# Substitutions in a minibinder against a bacterial DinB family protein

The target was a DinB family protein from bacteria.

Target sequence: MALRDALLPEFDHEMANTRKTLERVPDDKLDWKPHAKSMAMGGLAAHLSNLPTWANHTIDKDSLDLAPEGEPLPPMPPVKSRTELLELFDSNVARARAAIAAASDEELFKPWTLQNNGKQILTLPKIAVLRGFVMNHNIHHRAQLGVYLRLNDIPVPAIYGPSADESAF

Starting binder sequence: MSYVDYLIKRLEATDDEDEIREILAEAEARFGDRHAELISALRFIYRLVKGKARKIILELLEELYSR

Predicted starting complex, target first:
Amino acid sequence: MALRDALLPEFDHEMANTRKTLERVPDDKLDWKPHAKSMAMGGLAAHLSNLPTWANHTIDKDSLDLAPEGEPLPPMPPVKSRTELLELFDSNVARARAAIAAASDEELFKPWTLQNNGKQILTLPKIAVLRGFVMNHNIHHRAQLGVYLRLNDIPVPAIYGPSADESAF
Amino acid sequence: MSYVDYLIKRLEATDDEDEIREILAEAEARFGDRHAELISALRFIYRLVKGKARKIILELLEELYSR
Repeated sequence: MALRDALLPEFDHEMANTRKTLERVPDDKLDWKPHAKSMAMGGLAAHLSNLPTWANHTIDKDSLDLAPEGEPLPPMPPVKSRTELLELFDSNVARARAAIAAASDEELFKPWTLQNNGKQILTLPKIAVLRGFVMNHNIHHRAQLGVYLRLNDIPVPAIYGPSADESAF
Repeated sequence: MSYVDYLIKRLEATDDEDEIREILAEAEARFGDRHAELISALRFIYRLVKGKARKIILELLEELYSR
């Protein structure tokens, strides 16, 4: 059994759960923050929408530099709406899924290196990067977004079990 | 092959500034008003390409960020 045969069903399940959570983001709360040091709701949601692209960065190449030649990208600008968040998410998920579906075990066991302006930050097998930076990172930030929704009196979807708003038995 | 993968292939095949600008103009037209998708695609491509393509993508991103 190839690693992708186990990864794809989990990826599909987790991205469906993340989509349910993104569907709850209100257009009029995108700039809301729980704390001055926290991401705004729109920024957190955009971050979730972009996380799947790390699967492509991981599978397509053996390294990534966050600031090539010392030139980091400016922050992602705020998205304007939930519709835009979902379009971005769906596009990124489809592309990530295709990369995972095509990845051999040999590819997934290769080392992958993250750099910042030429400095090595870490080197891990690609499967570990997919596990940590894509799958676990998505779950982590999705849980954060759920708390943001609750703090704004927005229904929280059932994920792995009921919430107070869905299947409250 | 995704459209983003197609763009990467096109951009990796050239170091001609005029051709790079034409490829990016085609991409901008293709995405239309889907600005977040265009920006996300360009940010992804920026980290993969080198030389003139990377510089021109950064210019376009800075312009898009200011809209």

All structures and outcomes described here were predicted by computation, and none was measured.

## Trial 1: R34I

R34I decreased predicted affinity. Arg34, in a binder loop, had only grazed the target's Glu87. Isoleucine rested against that glutamate, while the binder's Glu37 moved away from it and lost contact with the target's Leu88. Removing a positive charge beside an acidic residue may have cost more than the new packing returned.

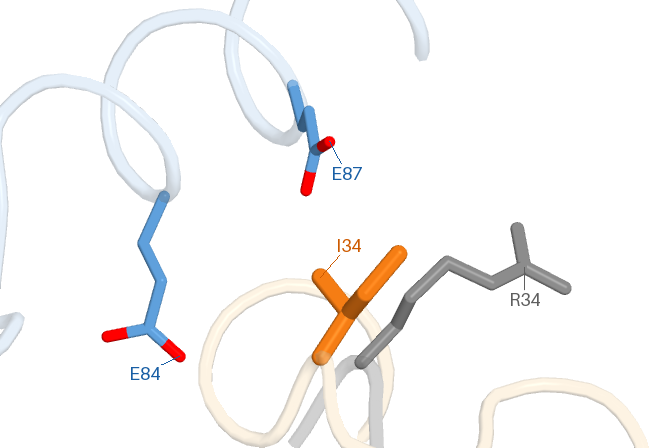
R34I near the target's Glu84 and Glu87, with the old side chain in gray, the new one in orange and target residues in blue. In every panel, a dashed line is a polar contact in that particular model; the text follows the consensus of the predictions, so the two can differ.

## Trial 2: S40A+R43N+R47K

Predicted affinity fell sharply with S40A+R43N+R47K. In the parent, these residues of binder helix 3 all engaged the target. Ser40 hydrogen-bonded to Asn50, Arg43 lay against Leu73 and Met76 and bonded to the Pro74 backbone, and Arg47 touched His57 and Leu64. Each replacement was shorter and may have lacked the necessary reach or polar group, but the variant could not be placed reliably and no single substitution could be blamed.

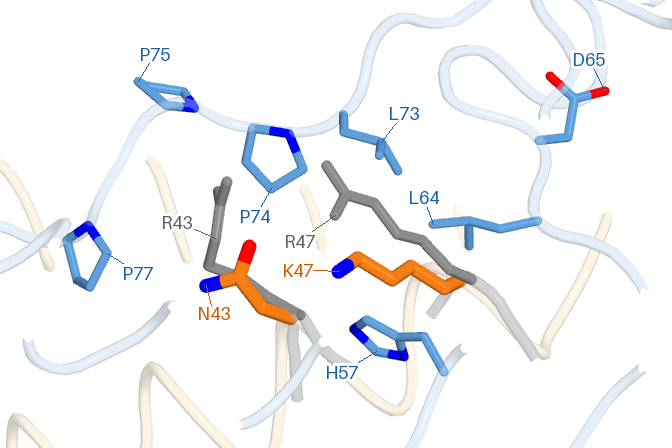
R43N and R47K, with target residues including His57, Leu64, Leu73 and Pro74.

## Trial 3: S40D

S40D lowered predicted affinity. Aspartate gave up the serine's hydrogen bond to the target's Asn50, instead bonding to Asn92 and touching Leu88. In and just before binder helix 1, Asp5 and Ser2 lost their interactions with the target's Arg95, including Asp5's salt bridge. That loss, or the cost of partly burying a carboxylate beside leucine, could explain the decrease.

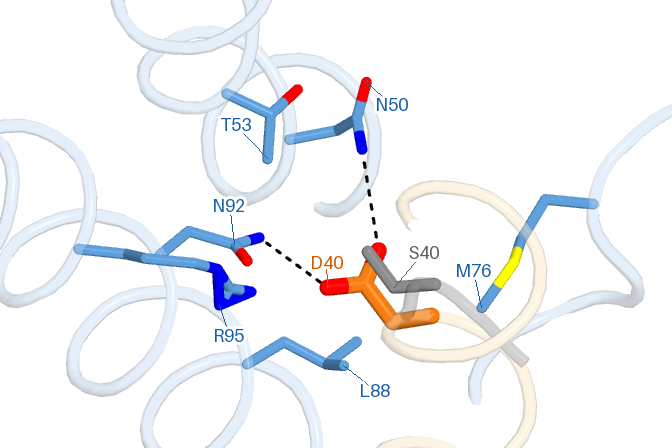
S40D among the target's Asn50, Leu88, Asn92 and Arg95.

## Trial 4: V4I+D5V+Y46W

A large decrease in predicted affinity followed V4I+D5V+Y46W. The parent's Val4 had rested on the target's Arg95, and Asp5 had formed a salt bridge with it, despite lying near the target's Asp60. Tyr46 in helix 3 had covered the target's Pro68 and Leu73 and hydrogen-bonded to the Glu71 backbone. Valine cannot form that salt bridge and tryptophan lacks the hydroxyl, but without a trustworthy model of the complex the cause remained open.

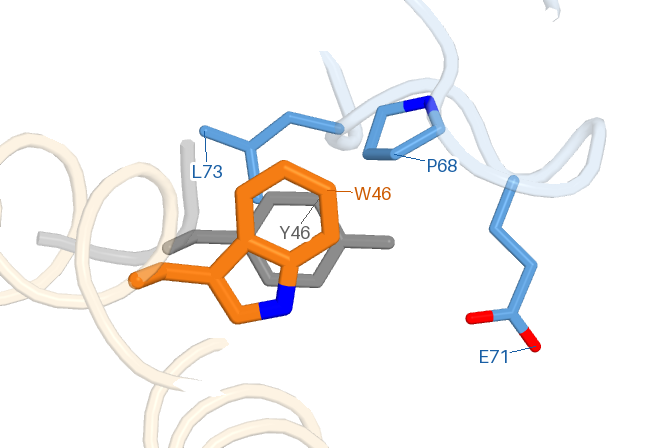
Y46W beside the target's Pro68, Glu71 and Leu73.

## Trial 5: R43M+Y65L

R43M+Y65L also decreased predicted affinity greatly. The binder's Arg43 and Tyr65, the latter in helix 4, had both hydrogen-bonded to the backbone of the target's Pro74, and the tyrosine also lay against Pro74 and Pro77. Neither new side chain can donate such a bond, which may have released this proline-rich loop. The binding mode was too uncertain to confirm that.

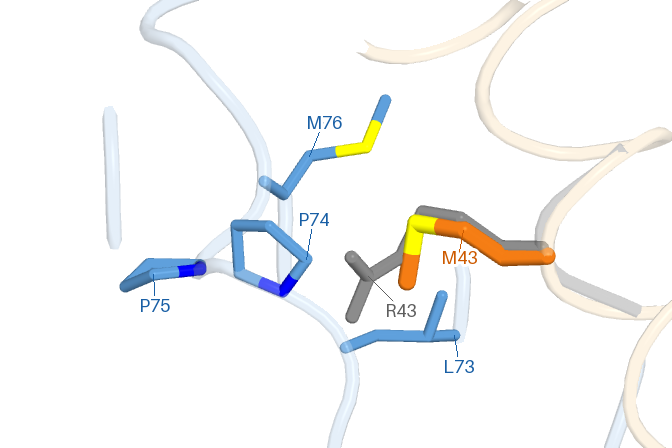
R43M, laid onto the parent's pose, beside the target's Leu73, Pro74, Pro75 and Met76.

## Trial 6: E37L+S40N

Predicted affinity increased with E37L+S40N, which became the new parent. Glu37 in binder helix 3 had touched the target's Glu87, Leu88 and Ser91 and hydrogen-bonded to Ser91, but it put one negative charge near another. Leucine kept only the Glu87 contact and removed the likely repulsion. Asn40 traded the bond to the target's Asn50 for one to Asn92 and leaned on Leu88, as aspartate had, but without a charge.

Binder Leu58 also reached the target's Pro74, and Tyr65 bonded to the Pro75 backbone. Ser2 lost the target's Arg95, while Asp5 moved away from Asp60. Less negative charge near the target's acidic residues plausibly helped, though neither substitution was tested alone.

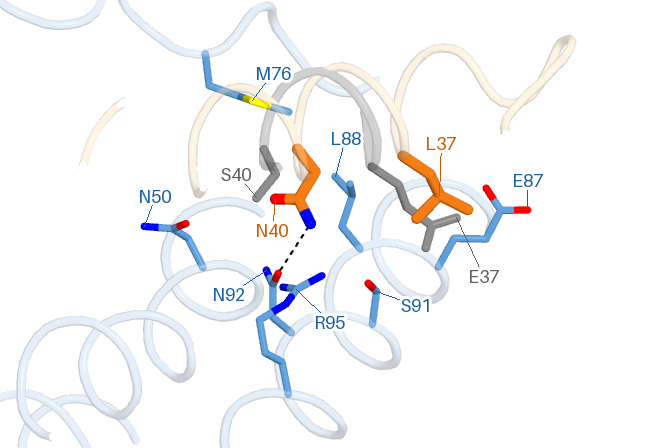
E37L and S40N, with target residues including Asn50, Glu87, Leu88, Ser91 and Asn92.

## Trial 7: L58W

L58W left predicted affinity essentially unchanged and was not kept. Leu58 in binder helix 4 had touched the target's Pro74, and tryptophan extended this to Leu73. Binder Ala36 and Arg43 gained contacts with the target's Leu88 and Pro75, respectively, but Tyr46 lost its bond to the Glu71 backbone. The gains and the loss may have offset each other.

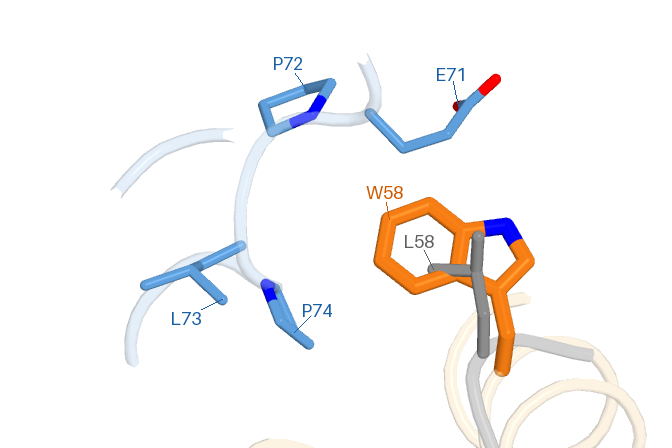
L58W beside the target loop from Glu71 to Pro74.

## Trial 8: A36M

A36M raised predicted affinity and was carried forward. The small alanine in binder helix 3 had reached only the target's Glu84. Methionine kept that contact and extended to Met76, Pro77, Val79 and Leu88. Its flexible, nonpolar chain appeared to fill unused space between the target's loop and the adjoining helix.

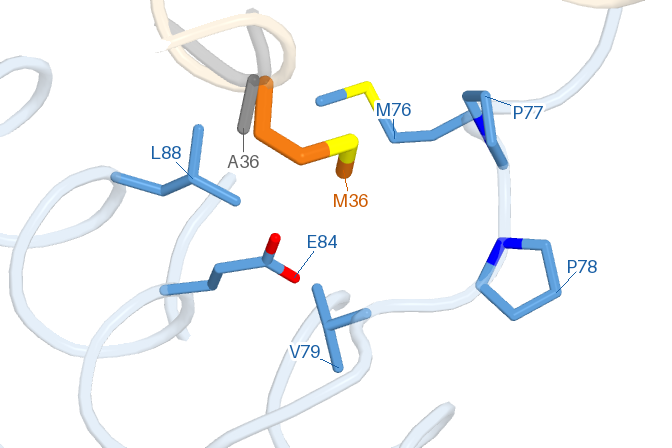
A36M among target residues including Met76, Pro77, Val79, Glu84 and Leu88.

## Trial 9: L61R

With L61R, predicted affinity decreased. Leu61 in binder helix 4 had only brushed the target's Leu73, whereas arginine hydrogen-bonded to the Pro74 backbone. The binder's Arg43 lost its own bond to that backbone and bonded to the target's Asn50, suggesting that the arginines competed. Binder Tyr46 also lost its Glu71 bond and Arg54 its Pro68 contact. New packing by binder Asn40 on Met76 and Phe44 on Thr53 apparently did not compensate.

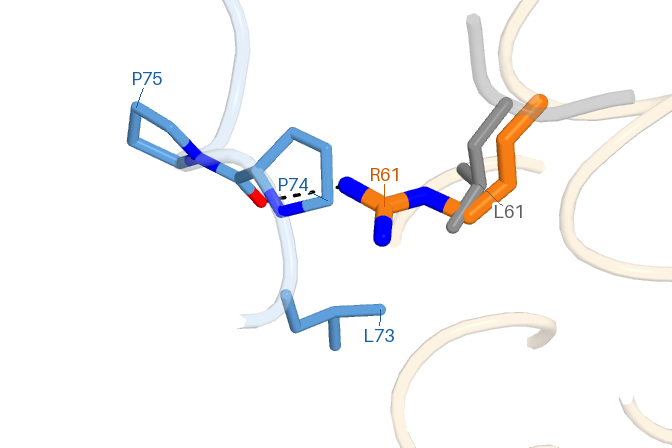
L61R next to the target's Leu73, Pro74 and Pro75.

## Trial 10: R47Y

R47Y increased predicted affinity, and this design became the parent. Arg47 in binder helix 3 had lain against the target's His57, Leu64 and Leu73. Tyrosine retained these and added Leu66 and Pro68. A flat, uncharged ring probably suited this largely hydrophobic patch better than a flexible, charged chain. Nearby, binder Leu61 settled onto the target's Leu73, while Leu58 lost Pro74.

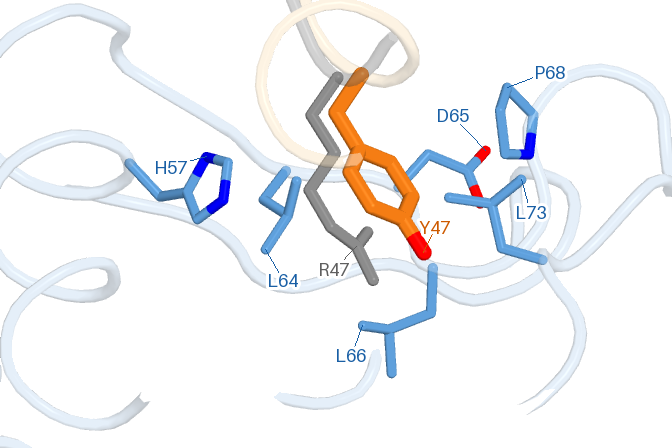
R47Y with target residues including His57, Leu64, Leu66, Pro68 and Leu73.

## Trial 11: L58F

Predicted affinity held about steady with L58F, so the parent stayed. Phenylalanine turned the leucine's glancing contacts with the target's Glu71 and Leu73 into closer packing. As with tryptophan, extra bulk brought no clear benefit, suggesting a tolerant position at the edge of the interface.

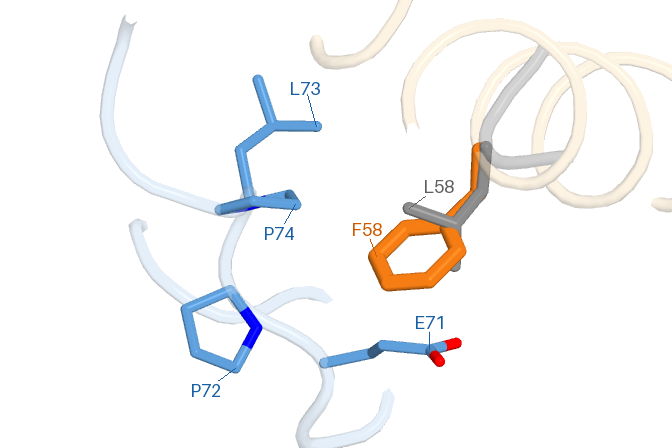
L58F alongside the target's Glu71, Pro72, Leu73 and Pro74.

## Trial 12: N40V

N40V caused a steep decrease in predicted affinity. Valine kept the contact with the target's Leu88 and added Met76, but could not reproduce the asparagine's hydrogen bond to Asn92. Binder Leu61 also slipped off the target's Leu73. The position seemed to need a neutral polar group, since serine and asparagine each found a partner without bringing in aspartate's charge. Valine's branched shape, which is less favorable in a helix, may have added to the cost.

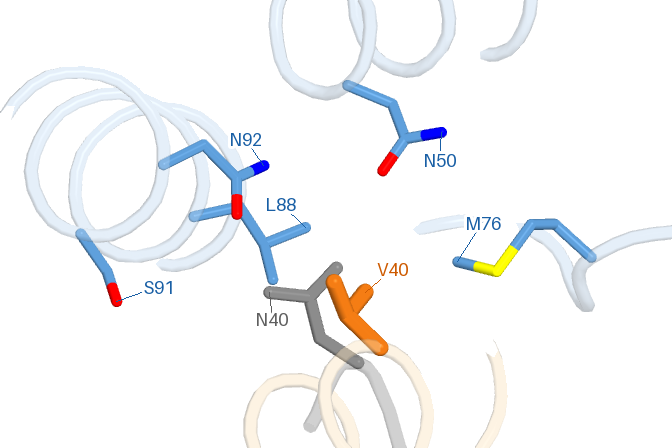
N40V among target residues including Asn50, Met76, Leu88 and Asn92.

## Trial 13: R34K+L48V+L58F

Together, R34K+L48V+L58F increased predicted affinity, and all were carried forward. Arg34 had made no steady contact in the parent, whereas Lys34 formed a salt bridge with the target's Glu87. Val48 in helix 3 only skimmed the target's His57 and Lys61, the latter previously contacted by leucine. Phe58 rested on the target's Leu73.

Elsewhere, binder Glu12 gained a salt bridge with the target's Lys61, Ser2 returned to Arg95, and Asp5 again approached Asp60. Binder Tyr47 lost His57, and Arg54 lost its salt bridge with Glu69. Because L58F alone had made little difference, the gain probably involved the other substitutions, perhaps through the new salt bridges, but their shares could not be separated.

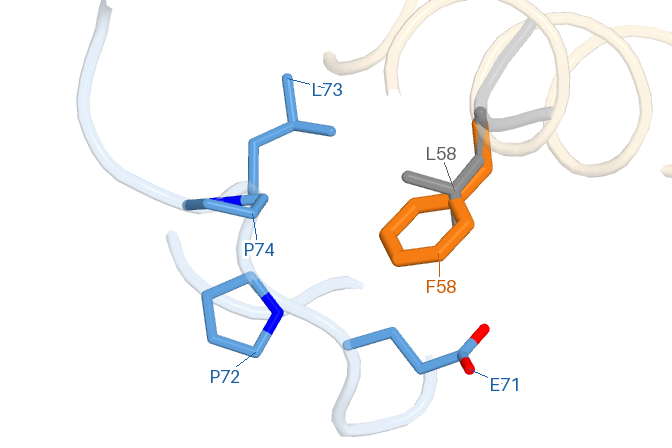
L58F with the target's Glu71, Pro72, Leu73 and Pro74.

## Trial 14: L37F+F44Y

L37F+F44Y reduced predicted affinity. Phe37 touched the target's Glu87 and Leu88, just as leucine did in this parent, but the salt bridge from binder Lys34 to Glu87 disappeared. Tyr44 in helix 3 kept the phenylalanine's contacts with the target's Asn56, His57 and Arg95, lost Thr53 and formed no new hydrogen bond. Binder Met36 gained the target's Pro77. Either larger side chain could have disturbed the fit.

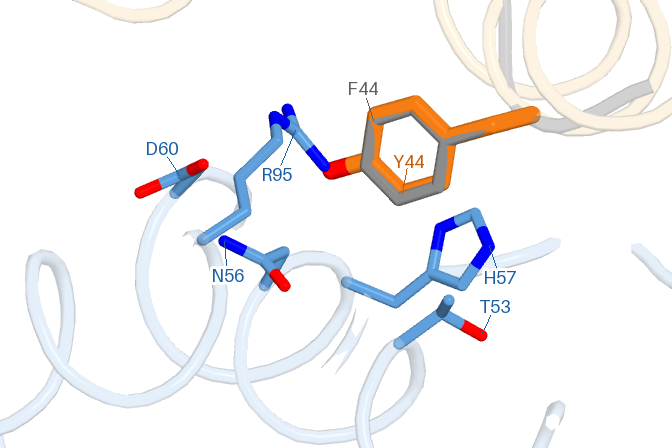
F44Y among target residues including Thr53, Asn56, His57 and Arg95.

## Trial 15: R43M

On its own, R43M decreased predicted affinity. Methionine preserved the arginine's packing against the target's Leu73 and Met76, and binder Asn40 gained contact with Met76, but the hydrogen bond to the Pro74 backbone was gone. This suggested that arginine's polar tip mattered as well as its nonpolar stem, in keeping with the loss of the same bond under L61R.

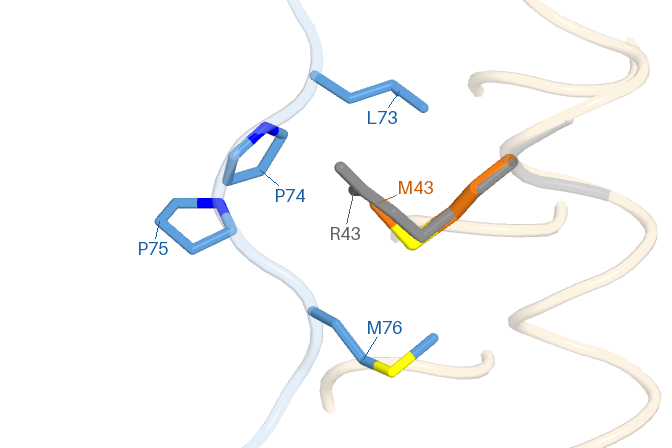
R43M against the target's Leu73, Pro74, Pro75 and Met76.

## Trial 16: Y47W

Predicted affinity dropped substantially with Y47W. In this parent, Tyr47 contacted the target's Leu64, Leu66, Pro68 and Leu73 and hydrogen-bonded to the Leu73 backbone. Tryptophan kept Leu64 and Leu66 and reached His57, but lost Pro68 and Leu73, including the bond. Binder Phe44 also lost the target's Thr53 and Tyr65 lost Pro75, while Asp5 drew away from Asp60. The site appeared to favor tyrosine's shape and hydroxyl over aromatic bulk in general.

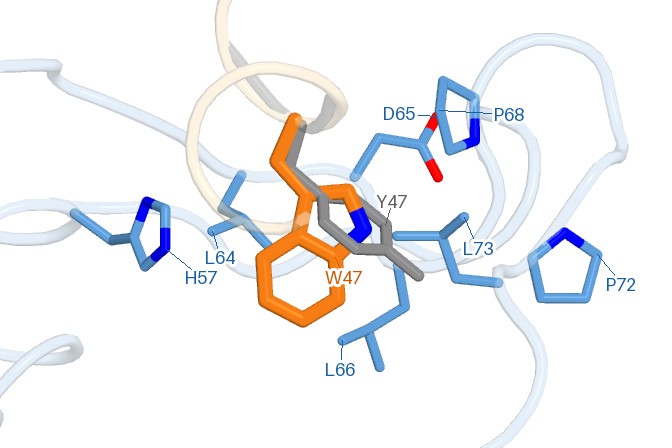
Y47W with target residues including His57, Leu64, Leu66, Pro68 and Leu73.

## Trial 17: K34R+L37A+F44R

K34R+L37A+F44R produced a large decrease in predicted affinity. Arg34 maintained the salt bridge with the target's Glu87, but Ala37 lost Leu88 and hardly reached Glu87. Arg44 gave up the phenylalanine's contacts with the target's Thr53, Asn56 and His57 and placed a positive charge against Arg95. Binder Ser2 and Val4 both lost Arg95, although Met36 gained Pro77 and Tyr47 regained His57. Lost packing and charge repulsion were plausible causes, but no substitution was isolated.

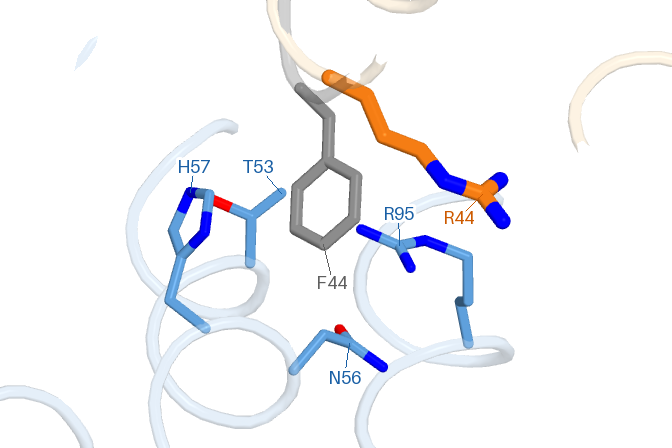
F44R near the target's Thr53, Asn56, His57 and Arg95.

## The final design

The best design came from trial 13 and carried R34K+A36M+E37L+S40N+R47Y+L48V+L58F. Its interface was modelled with confidence, and its predicted affinity was far higher than that of the starting binder.

Final binder sequence: MSYVDYLIKRLEATDDEDEIREILAEAEARFGDKHMLLINALRFIYYVVKGKARKIIFELLEELYSR

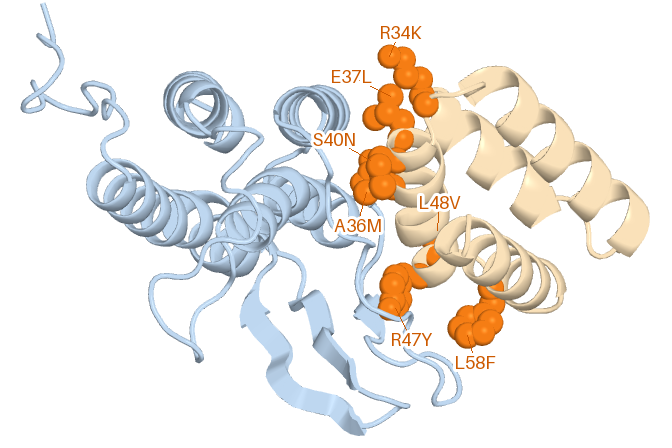
The whole final complex, with the target in pale blue, the binder in pale orange and side chains that differ from the start as orange spheres.

## What the predictions favored

Binder helix 3 carried most of the interface. The clearest preferences were for methionine at 36, against the target's Met76 and Leu88, and for tyrosine at 47, spanning Leu64, Leu66, Pro68 and Leu73. Position 40 favored a neutral polar side chain, with asparagine bonding to the target's Asn92, and position 43 favored arginine, which combined packing with a bond to the Pro74 backbone.

Evidence from combined substitutions was less direct. It supported leucine at binder position 37, phenylalanine at 44, and Tyr46 and Tyr65 along the target's proline-rich loop. Salt bridges lined the edges, from binder Asp5, Glu12 and Lys34 to the target's Arg95, Lys61 and Glu87, respectively. Binder position 58 accepted leucine or an aromatic ring about equally.

The predictions argued against isoleucine at binder position 34, aspartate or valine at 40, methionine at 43, tryptophan at 47 and arginine at 61. More tentatively, they disfavored like charges beside the target's Glu87 or Arg95. Overall, they favored filling the target's hydrophobic patches while preserving the hydrogen bonds to its Asn92 and its loop backbone.